Editing an antibody Fv against a Spirochaetota HPt domain

Our starting design is an antibody Fv, modelled against the helical face of an HPt domain-containing protein from Spirochaetota. All structures here are computed, and each edit's effect is inferred from how a prediction rates the interface, with nothing measured.

The target sequence: MEHFDKIALIKRVKNNDSLLSKLIEIAKEDIPEDIKTLEIQFKNAEYSKMKETAHSIKGTGLNMSFDYLAEIALELEKINETEYNSIPELITSLKNEFALLLKEL

The starting design: VH: EVQLVESGGGLVQPGGSLRLSCAASGFTVYNHEIHWVRQAPGKGLEWVGLINPKFGQIIYDPKFQDRATISADNSKNTAYLQMNSLRAEDTAVYYCARQSSGSLKYWGQGTLVTVSS VL: DIQMTQSPSSLSASVGDRVTITCRASRDINDYLNWYQQKPGKAPKVLIYYADKLQEGVPSRFSGSGSGTDYTLTISSLQPEDFATYYCLQMYDTVLTFGQGTKVEIK

Folding the sequences together gives this model.
Amino acid sequence: MEHFDKIALIKRVKNNDSLLSKLIEIAKEDIPEDIKTLEIQFKNAEYSKMKETAHSIKGTGLNMSFDYLAEIALELEKINETEYNSIPELITSLKNEFALLLKEL
Amino acid sequence: EVQLVESGGGLVQPGGSLRLSCAASGFTVYNHEIHWVRQAPGKGLEWVGLINPKFGQIIYDPKFQDRATISADNSKNTAYLQMNSLRAEDTAVYYCARQSSGSLKYWGQGTLVTVSS
Amino acid sequence: DIQMTQSPSSLSASVGDRVTITCRASRDINDYLNWYQQKPGKAPKVLIYYADKLQEGVPSRFSGSGSGTDYTLTISSLQPEDFATYYCLQMYDTVLTFGQGTKVEIK
């Protein structure tokens, strides 16, 4: 599994360079805002809202072929109450993944 | 019981290379963030980098980016730090640590690397 | 990188003293701050995480406070086993940074 499967994204947009550039620009703005929102929801113990935000991040990740971002977001979306002590590490993993993706975009 | 044991330290000449091991027991390295931290004699703690094998994440402090390689071998339950182009300033005790609950909770005993002047 | 500046670099204190160590970050770190204790020849040991949460098994005389860029470790009544070097660590950024350390010595 790769951090950014660029070949898959290029195929999905049927080699449309203008669409590709636009999608990348949108993801660069939306992902960090969603991560900030998720952090606030976690700090406020708003776990249902946090899972909705995780669902949104997962959708962006699948759409952009950011496979690890989508996987981390899925774990947050599915997290059981007994595993809430691992939320900080998953949030750290989301932030780290976006930083790695920025280097590839 | 969670344990980390570093090994592979020793005496190295300037310009040389060394691979340090962080053998884990009581947990699987694949599922956790493993950090490398070093400490020169009489000096403070310095973060080198991390690996999160499950999500394929490897992050370095930029000052080590060109000389360090962090990796993990799931079959041996071990993380590694490879350091190249070693200099006297790289003389330090090297620790590995596992992140838990927002901190570096579990540490190994450290392994000493001495780079001869 | 986020720079972490500890103060003081060293201090001398007596058993029973109240000890205060500060850590300033170059940017807001949103309470992602740990405090570690290290004794000679030993690995560091976490005392405080998320700025003010006491790690299990750590005596209640240790406490953390602060927010934003300014954080404090307090030892309410110094004990003989507390003579050590103390470090802060920010875990907000993807690149983690320690403060330079504060050595607490017996007077």

Binder residues carry H: for heavy chain or L: for light, and target residues have no prefix. Numbering runs sequentially along each chain, without an antibody numbering scheme.

CDR-H2 sets H:Phe55 against Glu71, Ile72, Glu75, Leu90 and Ser93, while H:Lys54 forms a salt bridge with Glu75. The CDR-H3 backbone hydrogen-bonds to Glu89, and the light chain reaches Glu39, Lys43 and Lys95. We compare each mutant with the parent, meaning the best design so far.

Mutant 1. With H:I59V, predicted binding is weaker. H:Ile59 in CDR-H2 rests against Asn96 and Leu100, and the valine mutant cannot be placed confidently. Valine is one carbon shorter, so it may lack the reach to cover this patch.

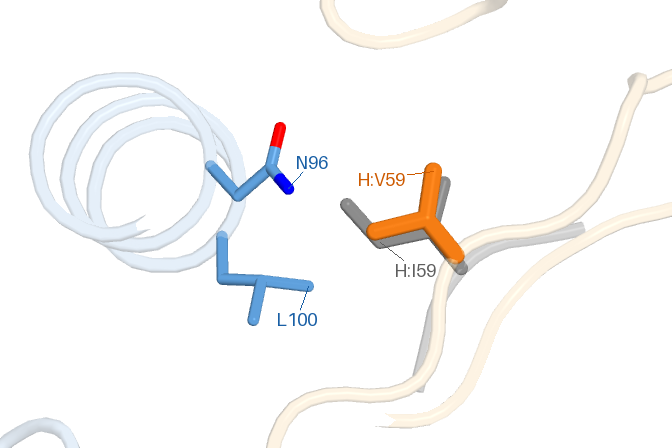
H:I59V beside Asn96 and Leu100, with the old side chain gray, the new one orange and target residues blue. Throughout, dashed lines are the polar contacts of just the one model drawn; a bond that most other predictions lack is treated as absent in the text.

Mutant 2. Together, H:G102D and L:Y32S are expected to hurt. The parent's H:Gly102 backbone bonds to Glu89, and L:Tyr32 in CDR-L1 bonds to Glu39. The new pose is uncertain. Aspartate could repel Glu89, and serine could fall short of Glu39, but we cannot separate the two effects.

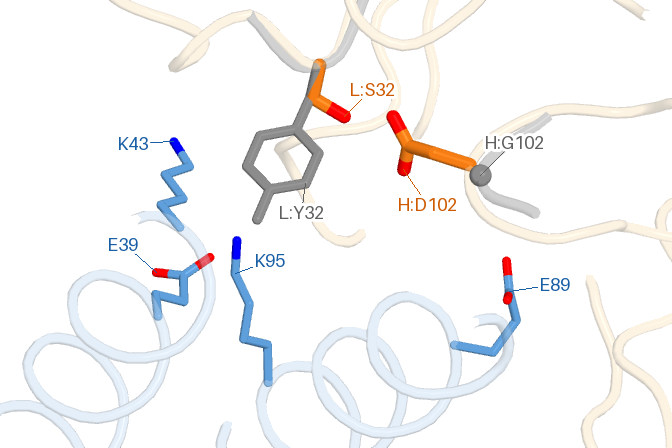
H:G102D and L:Y32S, overlaid on the parent's pose, with Glu39, Lys43, Glu89 and Lys95.

Mutant 3. Combining H:F55Y with L:Y92H gives much lower predicted affinity. H:Phe55 sits against Ile72, Leu90 and their neighbors, while L:Tyr92 in CDR-L3 makes a backbone hydrogen bond to Lys95. No reliable pose emerges. An added hydroxyl may fit poorly in the phenylalanine's partly hydrophobic site, though the histidine could also be responsible.

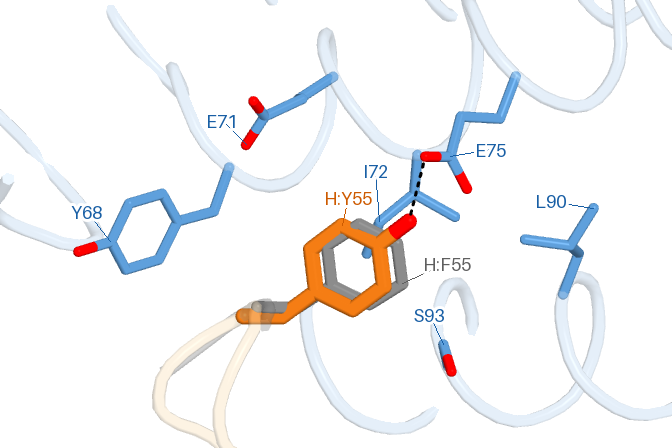
H:F55Y among Tyr68, Glu71, Ile72, Glu75, Leu90 and Ser93.

Mutant 4. H:L50Q plus L:N30Q leaves predicted binding about the same. H:Leu50 only grazes Asn96, whereas glutamine hydrogen-bonds to it, and H:Glu33 gains a bond to Ser93. Meanwhile, L:Gln30 gives up the asparagine's bond to Lys43 and just brushes Glu39. The gains and loss may cancel, and we keep the parent.

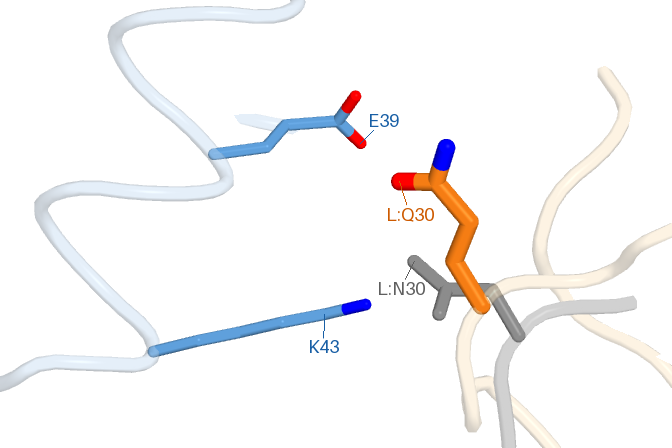
L:N30Q near Glu39 and Lys43.

Mutant 5. The mutant carrying H:G56N and L:Y92E is predicted to bind better. H:Asn56 keeps glycine's backbone bond to His3 and adds packing against Tyr68. L:Glu92 retains the backbone bond to Lys95 and adds a salt bridge with it, despite lying near the like-charged Glu39. Either addition could explain the gain, and both edits pass into the new parent.

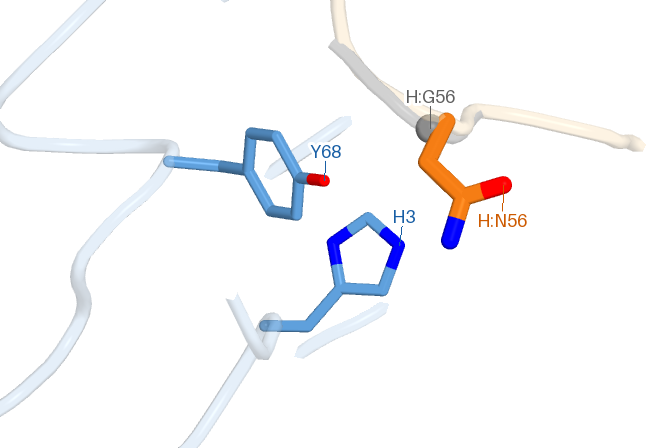
H:G56N with His3 and Tyr68.

Mutant 6. With H:E33D and H:F55L, the design ranks far lower. In the parent, H:Glu33 in CDR-H1 bonds to Asn96, and H:Phe55 now touches Tyr68 too. The mutant has no dependable pose. Both replacements are smaller, so aspartate might miss its partner or leucine might underfill the ring's site.

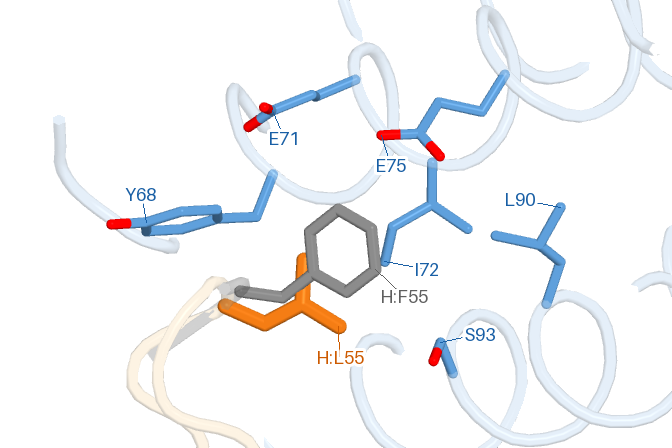
H:F55L, overlaid on the parent's pose, with Tyr68, Glu71, Ile72, Glu75, Leu90 and Ser93.

Mutant 7. H:N52H and H:N56S make predicted binding much stronger. H:His52 trades asparagine's hydrogen bond to Ser93 for a faint touch. H:Ser56 preserves the His3 and Tyr68 contacts and also meets Met1. Elsewhere, H:Ser101 gains a bond to the Asn85 backbone, and H:Phe55 loses Tyr68. These modest shifts do not readily explain so large a gain, or tell us which edit matters. This mutant becomes the parent.

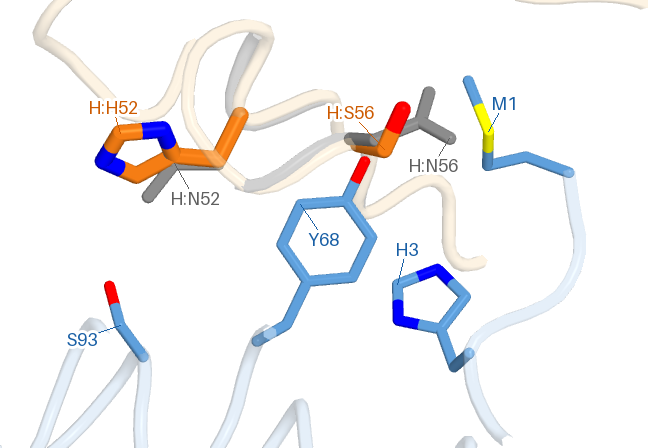
H:N56S and H:N52H with Met1, His3, Tyr68 and Ser93.

Mutant 8. Predicted affinity is far lower with H:S100R. This CDR-H3 serine hardly touches Glu89, and arginine only skims Asn85, forming no salt bridge. The bonds from H:Ser101 to Asn85 and H:Glu33 to Asn96 disappear, as does the Met1 contact. The bulky side chain probably disturbs how the loop sits.

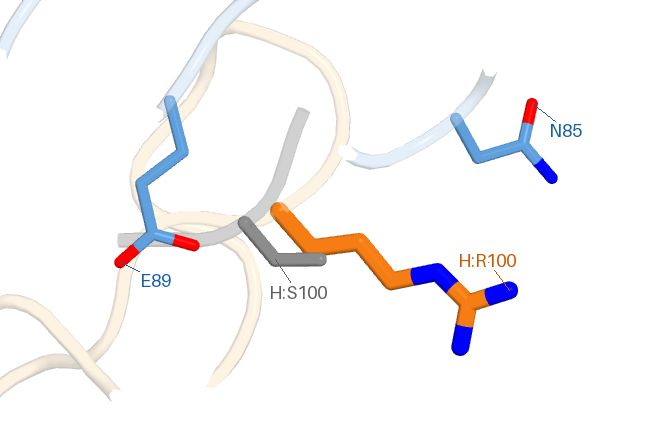
H:S100R near Asn85 and Glu89.

Mutant 9. L:D31R is expected to hurt badly. L:Asp31 in CDR-L1 forms a salt bridge with the target's Lys43, and with arginine the prediction settles on no trustworthy pose. The likely reason is that attraction between opposite charges becomes repulsion between positive ones.

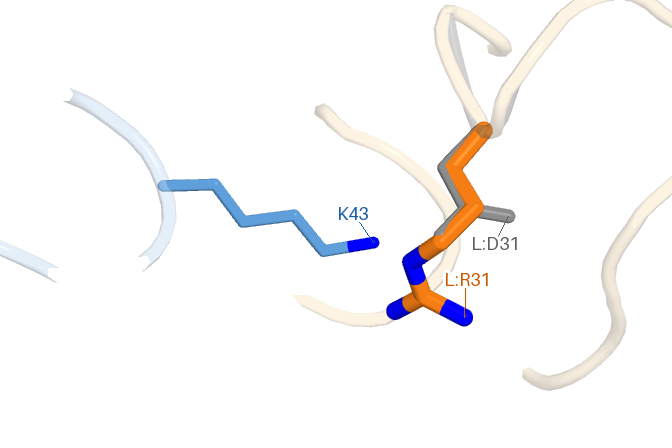
L:D31R, overlaid on the parent's pose, beside Lys43.

Mutant 10. Pairing H:S56I with H:S101K, we get a design predicted to bind far worse. Isoleucine keeps serine's contacts with Met1, His3 and Tyr68. H:Lys101 leans on Asn85 but loses the hydrogen bonds to the Asn85 backbone and to Glu89. H:Glu33 shifts from Asn96 to Glu89 and Thr92, and H:His32 gains a bond to Glu89. The rearrangement points toward the lysine, although neither edit is tested alone.

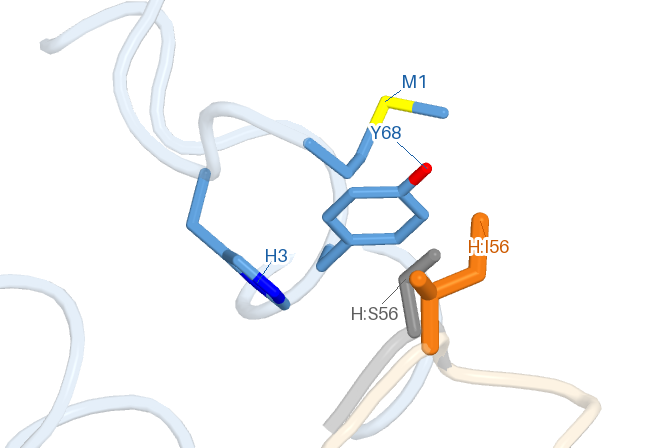
H:S56I with Met1, His3 and Tyr68.

Mutant 11. H:S101D with L:T94P ranks about level with the parent, which stays. H:Asp101 drops serine's hydrogen bonds and only lightly meets Asn85, Pro88 and Glu89. In CDR-L3, proline rests on Asn96 and Ala99 as threonine does. H:Phe55 regains Tyr68 and H:Gln57 bonds to Asn96, while the Met1 contact and the L:Glu92 backbone bond go. Evidently the bonds at H:Ser101 can be lost without a net penalty, so their loss alone may not explain mutant 10.

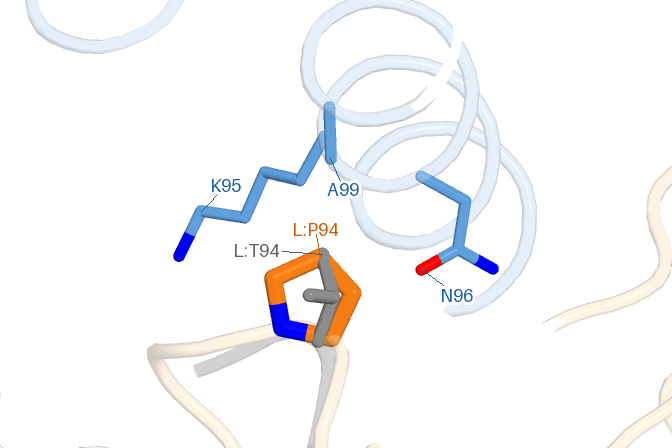
L:T94P with Lys95, Asn96 and Ala99.

Mutant 12. Reverting one position with L:E92Y makes predicted binding much weaker. Tyrosine keeps the backbone bond to Lys95 but cannot form the salt bridge, and H:Ser56 loses Met1. This isolates the glutamate's value in the present parent, and suggests that pairing with Lys95 outweighs any repulsion from Glu39.

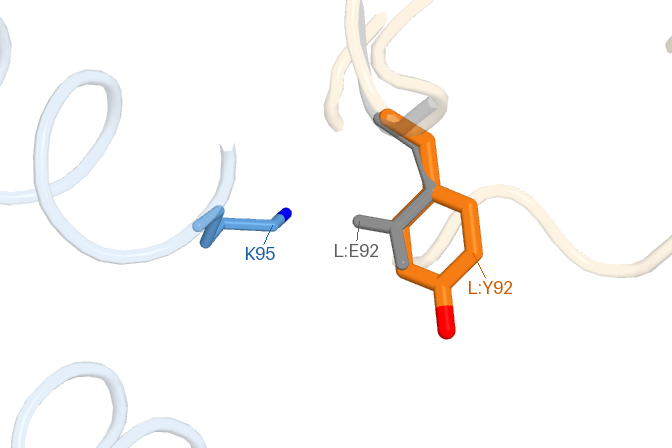
L:E92Y beside Lys95.

Mutant 13. L:E92R also ranks far lower. It replaces the acidic partner of Lys95 with a positive charge, and the complex can no longer be modelled with confidence. Arginine might in principle pair with Glu39, but the results at this position suggest that Lys95 sets the charge preference.

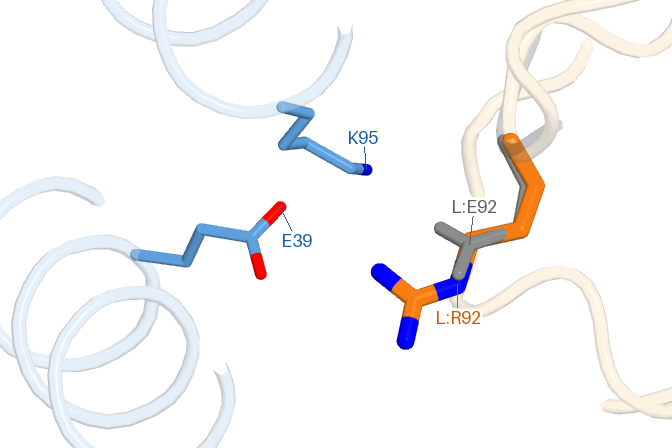
L:E92R, overlaid on the parent's pose, with Glu39 and Lys95.

Mutant 14. With H:E33F, predicted affinity is higher. Glutamate's bond to Asn96 gives way to a ring lying against Glu89, Thr92 and Ser93. H:Gln57 now bonds to Asn96 and packs against Ser93, and H:Phe55 regains Tyr68, while the contacts of H:Ser56 with Met1 and L:Thr94 with Ala99 lapse. Even polar residues offer carbon surfaces, and covering them while removing an acid near Glu89 plausibly helps. We carry this edit forward.

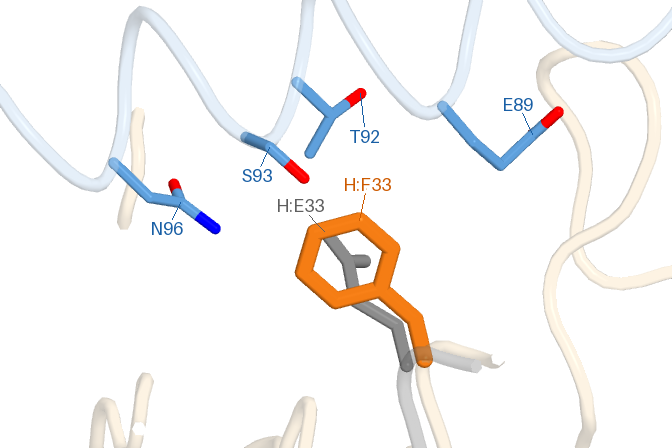
H:E33F with Glu89, Thr92, Ser93 and Asn96.

Mutant 15. H:I59L brings no appreciable change in predicted binding. In this parent, isoleucine touches only Asn96, while leucine reaches Leu100 as well. Alongside the earlier valine result, this suggests that side-chain size matters more here than branching. The parent stays.

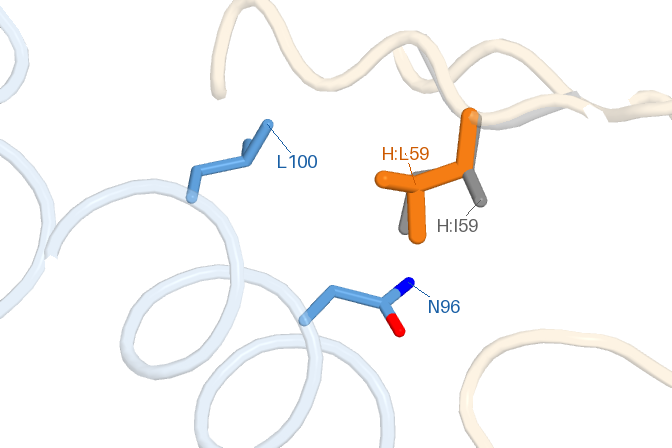
H:I59L beside Asn96 and Leu100.

The best design is therefore mutant 14, which carries H:E33F, H:N52H, H:G56S and L:Y92E relative to the start. It has a confidently modelled interface and is predicted to bind far better than the starting design.

Its sequence: VH: EVQLVESGGGLVQPGGSLRLSCAASGFTVYNHFIHWVRQAPGKGLEWVGLIHPKFSQIIYDPKFQDRATISADNSKNTAYLQMNSLRAEDTAVYYCARQSSGSLKYWGQGTLVTVSS VL: DIQMTQSPSSLSASVGDRVTITCRASRDINDYLNWYQQKPGKAPKVLIYYADKLQEGVPSRFSGSGSGTDYTLTISSLQPEDFATYYCLQMEDTVLTFGQGTKVEIK

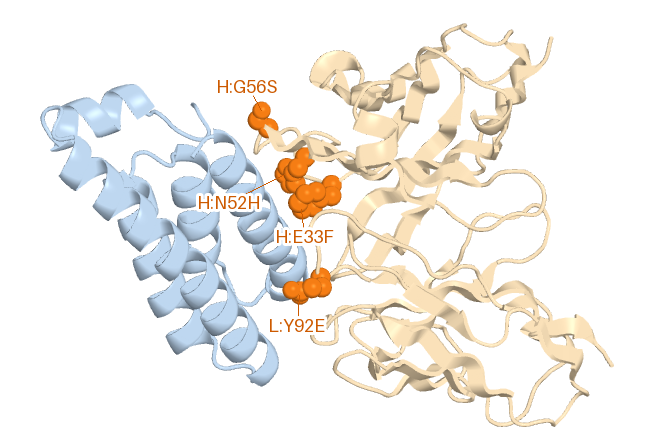
The whole final complex, with the target pale blue, the binder pale orange and side chains that differ from the start as orange spheres.

So what does this target want? The predictions favor acidic residues facing its lysines: L:Asp31 for Lys43 and L:Glu92 for Lys95. They also favor phenylalanine at H:33, over Glu89, Thr92 and Ser93, and isoleucine or leucine at H:59, against Asn96.

In CDR-H2, they favor H:His52 and H:Ser56 as a pair. H:Phe55, against Ile72 and Leu90, looks worth keeping, although its replacements come only alongside other edits. The same caution applies to H:Gly102 and L:Tyr32. H:Lys54 and H:Gln57 supply a salt bridge and hydrogen bonds, but remain untested.

The predictions argue against positive charges at L:31 or L:92, tyrosine at L:92 and valine at H:59. Near Asn85 and Glu89, they disfavor arginine at H:100 and, less certainly, lysine at H:101, so a nearby target acid is not reason enough to add a long basic side chain.